Client: The target is an RlpA-like double-psi beta-barrel domain-containing protein from Diaporthales, possibly just one domain of it: MPSSTKTTLLSLLAALTATRTTVLAASLPLGIRDDSASGVTHSGDITWYNTNNGVGACGFQLSDSEPICALSTALYDEFTKNGNPNDNDLCNKQVTITMTDGSKQTVKVADRCEACAKWDIDLTPTTFKQLVKAGTGVGRTPASWVFA

The starting design is a 93-residue minibinder: QYNFTRREQRIYEHIERLSAGVEFIKDIYLERALALSSREEKIAVARELVEYYVSKIDEIERLKLTFSALGEAFSRFEESIVRRFERFIRAIQ

Where does it sit?

Consultant: Its second and third helices lie along the target's leucine-rich N-terminal helix, while its first helix touches target Ser43, Met99 and Thr100. All structures and binding effects here are computed predictions, not measurements.

Client: With that design as the reference, the first trial is E40Q. Binder Glu40, in helix 2, forms a salt bridge with target Arg20.

Consultant: Predicted binding is essentially unchanged, so the reference stays. Gln40 rests against target Leu28 instead, which suggests the salt bridge is dispensable.

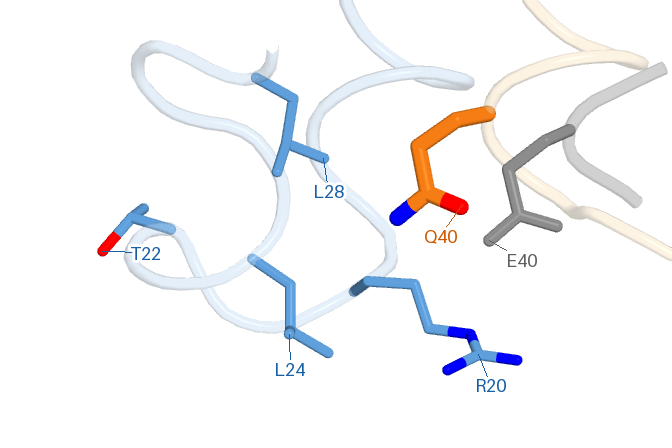
E40Q, with the old side chain gray, the new one orange, and target residues including Arg20 and Leu28 blue. These views use one predicted model apiece and draw its polar contacts as dashes; the discussion ignores those that don't recur across predictions.

Client: What about E59P? Binder Glu59, in helix 2, sits near the like charge of target Asp45.

Consultant: The modelled interaction gets weaker, and no reliable pose emerges. Proline removes the charge but probably disrupts the helix, since it cannot donate a backbone hydrogen bond.

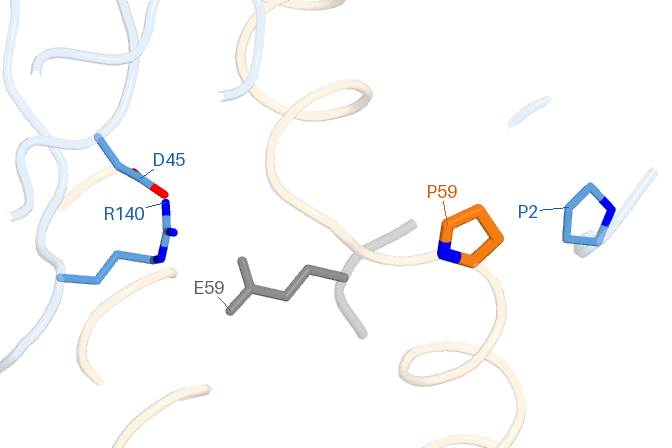
E59P overlaid on the earlier pose, near target Asp45 and Arg140.

Client: E86Y changes binder Glu86, which lies against target Leu12 from helix 3.

Consultant: The predicted complex is about as stable as before, and the mutation is not kept. Tyr86 touches the same leucine, so the ring seems to add little.

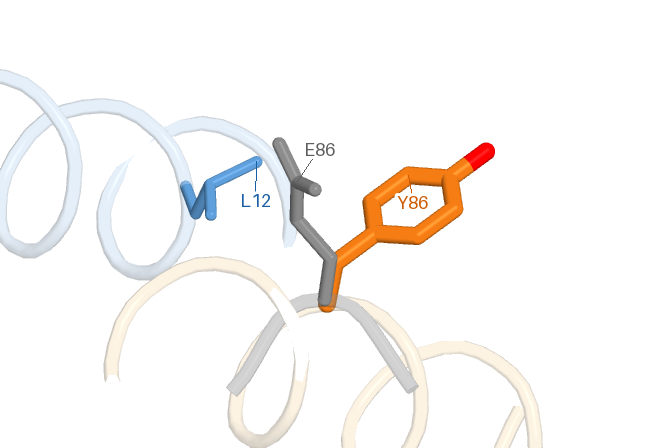
E86Y beside target Leu12.

Client: And F85H next door? Binder Phe85 nestles among target Leu9, Leu12 and Leu13.

Consultant: It is predicted to diminish binding. The binder's placement becomes uncertain, likely because the smaller, more polar histidine is a poor partner for a patch of leucines.

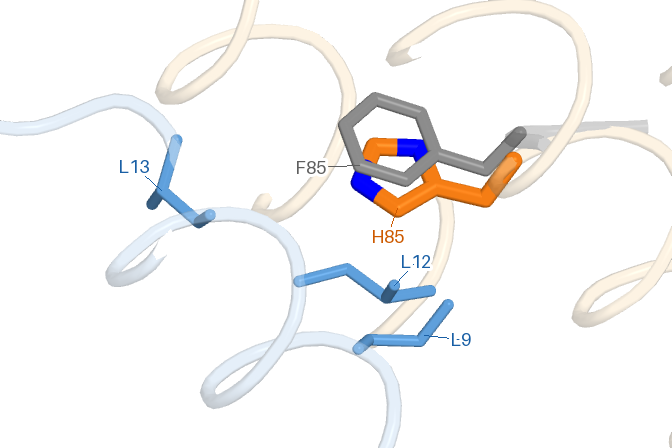
F85H with target Leu9, Leu12 and Leu13.

Client: In helix 2, binder Ala46 only grazes target Leu13 and Leu16. What does A46R do?

Consultant: It is predicted to destabilize the complex, leaving no dependable pose. A long, charged side chain may not fit so close to the target's hydrophobic face.

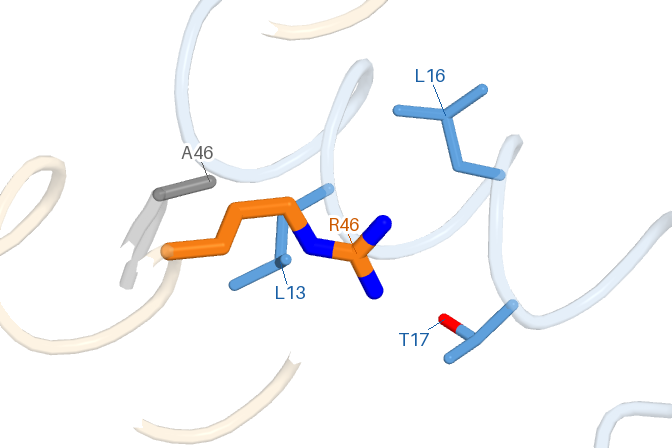
A46R with target Leu13, Leu16 and Thr17.

Client: R47P replaces binder Arg47, which leans on target Leu13 from the same helix.

Consultant: The modelled interaction weakens, and the new contacts cannot be trusted. Proline probably both distorts the helix and gives up the packing of arginine's long side chain.

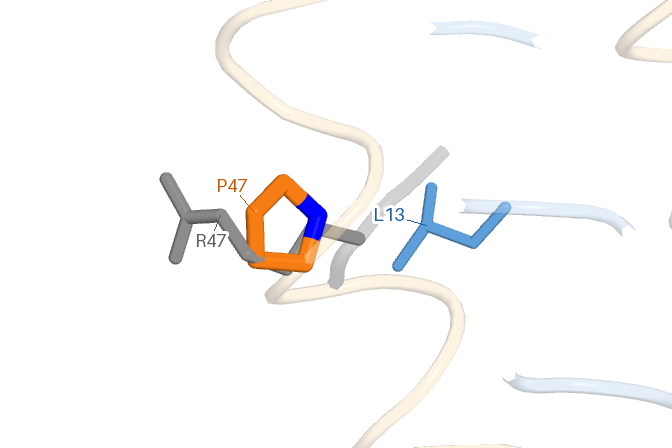
R47P overlaid on the earlier pose, beside target Leu13.

Client: How does F24N fare? Binder Phe24, in helix 1, touches target Met99 and Thr100.

Consultant: It is predicted to boost binding and becomes the reference. The pose shifts, and Asn24 hydrogen-bonds to the backbone of target Arg140. Binder Arg7 gains a salt bridge to target Glu114, and binder Arg10 gains one to target Asp111 while touching target Tyr49. Binder Arg39 loses its contact with target Arg20. The benefit may come from reseating helix 1 as much as from the new hydrogen bond.

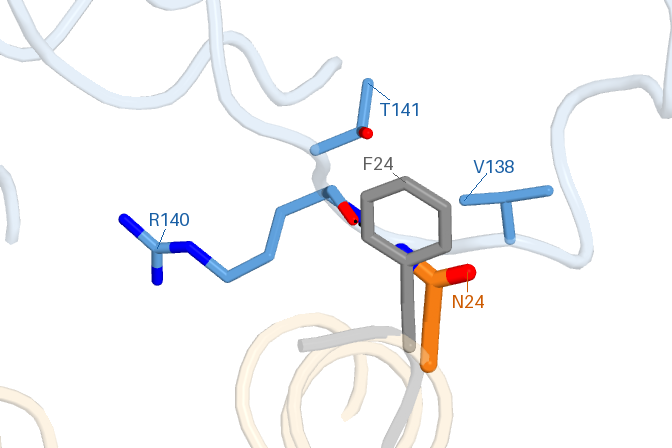
F24N, with the old binder overlaid on the new pose, near target Val138, Arg140 and Thr141.

Client: On that background comes V50L. Binder Val50, in helix 2, contacts target Leu13.

Consultant: The modelled interaction gets much weaker, with no convincing arrangement of the chains. Leucine is also hydrophobic, so its extra size or different shape is the likely problem.

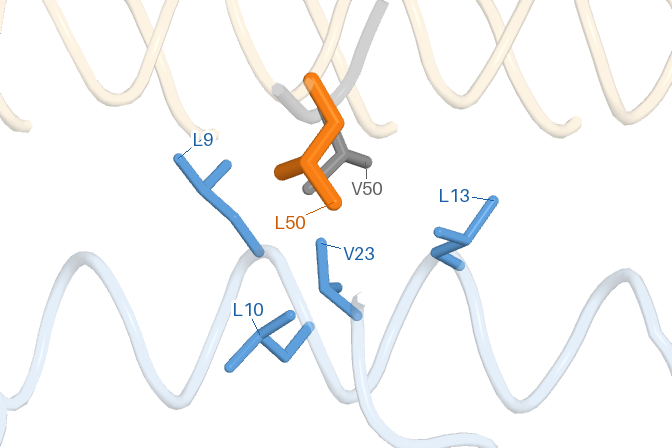
V50L with target Leu9, Leu10, Leu13 and Val23.

Client: What about L18V? Binder Leu18, in helix 1, rests against target Arg140.

Consultant: Predicted binding diminishes, and the pose is unsettled. Valine may be too short to reach the arginine, and its beta-branching suits helices less well.

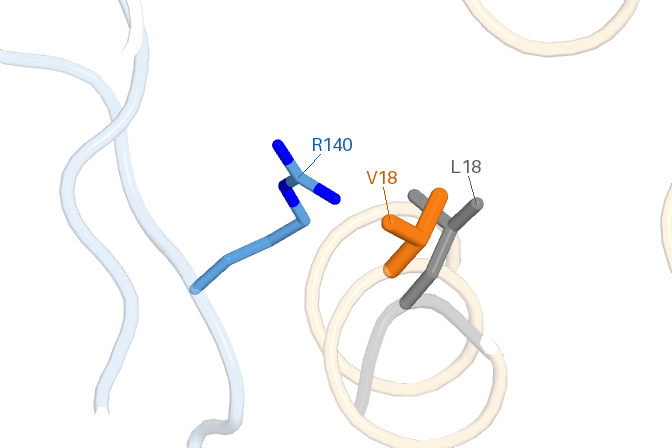
L18V overlaid on the earlier pose, beside target Arg140.

Client: H14R is also in helix 1. Binder His14 touches target Ala115 and Cys116 and hydrogen-bonds to the alanine's backbone.

Consultant: This is predicted to destabilize the complex greatly. No trustworthy pose remains, perhaps because a long, flexible arginine cannot reproduce the compact ring's fit against that loop.

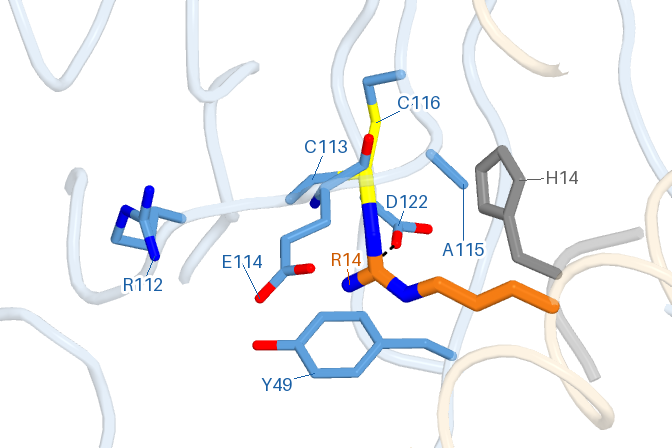
H14R with nearby target residues, including Glu114, Ala115 and Cys116.

Client: And I57W? Binder Ile57, in helix 2, lies against target Thr5 and Lys6.

Consultant: Binding is predicted to diminish sharply, with the binder's position left in doubt. The bulky indole probably crowds the start of the target helix.

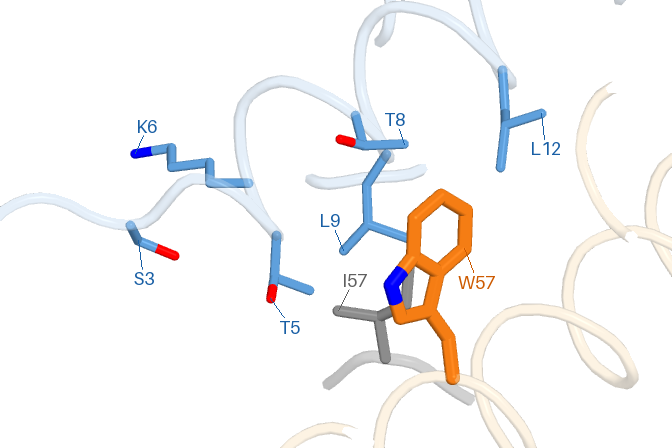
I57W with nearby target residues, including Thr5, Lys6 and Leu9.

Client: N24I changes binder Asn24, with its hydrogen bond to the backbone of target Arg140.

Consultant: The modelled interaction gets weaker and has no well-defined geometry. Isoleucine's side chain cannot make that bond, and hydrophobicity alone seems insufficient here.

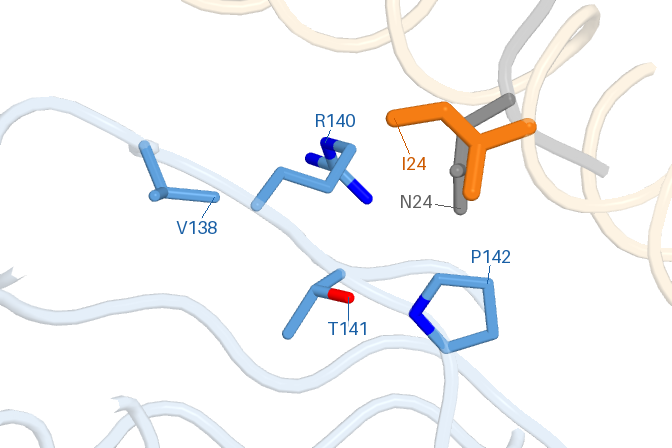
N24I with target Val138, Arg140, Thr141 and Pro142.

Client: R47F puts a ring where binder Arg47 meets target Leu13. What happens?

Consultant: It is predicted to destabilize the complex severely. There are no reliable contacts to explain why, but a neighbouring leucine is evidently no guarantee that a more hydrophobic residue helps.

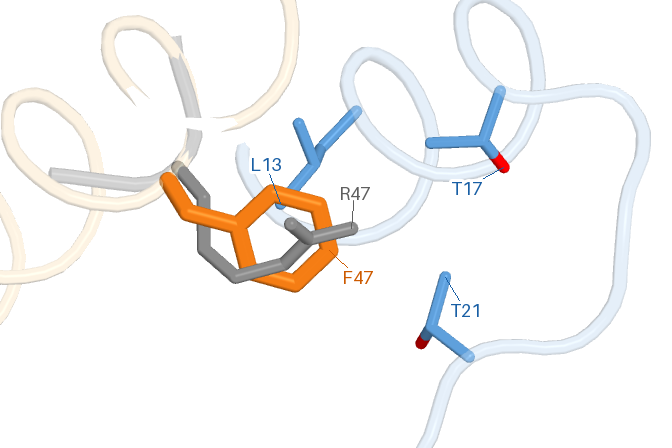
R47F overlaid on the earlier pose, near target Leu13, Thr17 and Thr21.

Client: L18E puts an acid where binder Leu18 meets target Arg140.

Consultant: The modelled interaction becomes far weaker, without a credible pose. Glutamate could in principle pair with the arginine, but nearby target Asp45 may repel it. Together with L18V, this suggests a need for leucine's nonpolar reach.

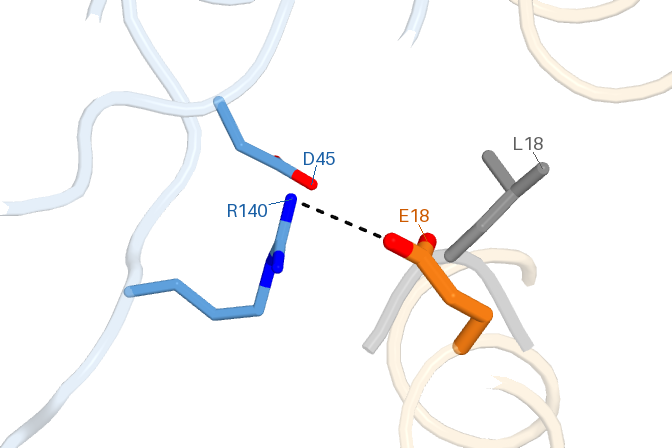
L18E with target Asp45 and Arg140.

Client: What about I89V? In the reference, binder Ile89 in helix 3 touches target Leu12 and Leu16.

Consultant: It is predicted to stabilize the complex and joins F24N in the reference. Val89 keeps only the Leu16 contact, but binder Ile92 now reaches that leucine too. The smaller side chain may let the end of the helix settle closer.

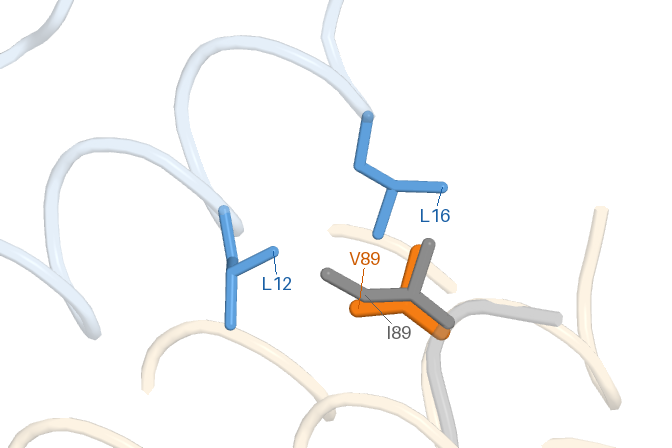
I89V with target Leu12 and Leu16.

Client: And N24Y? Binder Asn24 now touches target Val138 and hydrogen-bonds to target Thr141 and the Arg140 backbone.

Consultant: The modelled interaction gets much stronger, and the mutation is kept. Tyr24 lies against target Ala134 and Val138. Binder Gly21 gains a backbone-to-backbone hydrogen bond with target Val138, binder His14 hydrogen-bonds to target Arg140, and binder Val50 meets target Leu9. Binder Lys56 loses a salt bridge to target Asp120, and binder Ile81 leaves target Leu9.

The ring's packing may seat helix 1 better. Since phenylalanine and isoleucine both trail asparagine, a polar group may matter too, though the contacts show no role for tyrosine's hydroxyl.

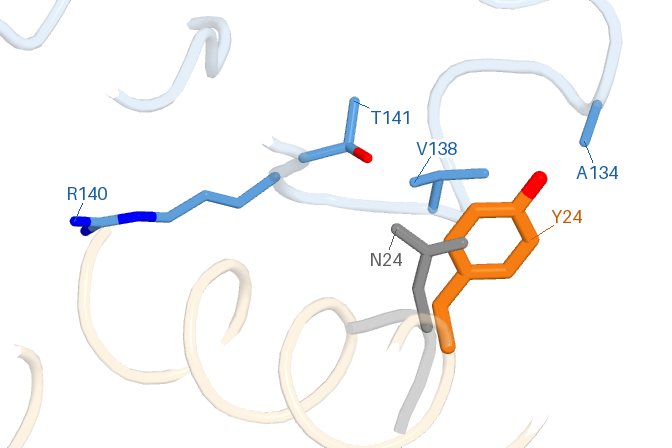
N24Y with target Ala134, Val138, Arg140 and Thr141.

Client: Which design comes out best overall?

Consultant: The one carrying F24Y+I89V, which is predicted to bind far better than the start: QYNFTRREQRIYEHIERLSAGVEYIKDIYLERALALSSREEKIAVARELVEYYVSKIDEIERLKLTFSALGEAFSRFEESIVRRFERFVRAIQ

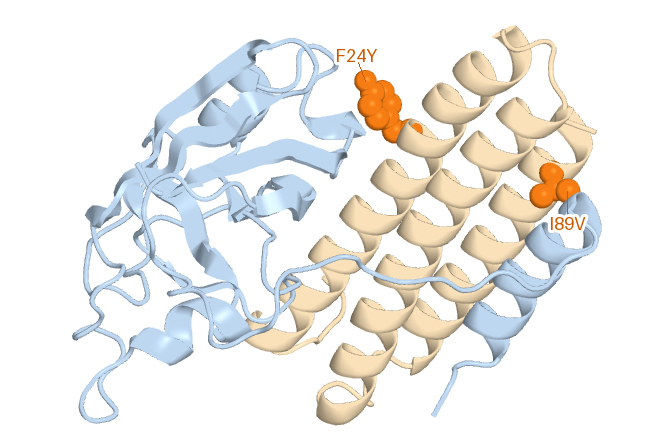
The final complex, with the target pale blue, the binder pale orange, and the side chains changed by F24Y+I89V as orange spheres.

Client: So what does this target want from a binder?

Consultant: The predictions favor covering two surfaces. Along the target's N-terminal helix, the leucines take hydrophobic partners of the right size: binder Ile43, Val50, Phe85, Val89 and Ile92. Binder Ala46 is better left small, Arg47 fares better than either replacement, and Ile57 fits against target Thr5 and Lys6.

On the barrel, they favor tyrosine at binder position 24, leucine at 18 and histidine at 14. Binder Arg7 and Arg10 pair with target acids, although no trial tests them directly. Binder positions 40 and 86 seem more forgiving.

The predictions argue against proline within helix 2, extra bulk at binder positions 46, 50 and 57, a more polar ring at 85, and an acid at 18 chosen simply because a target arginine is close.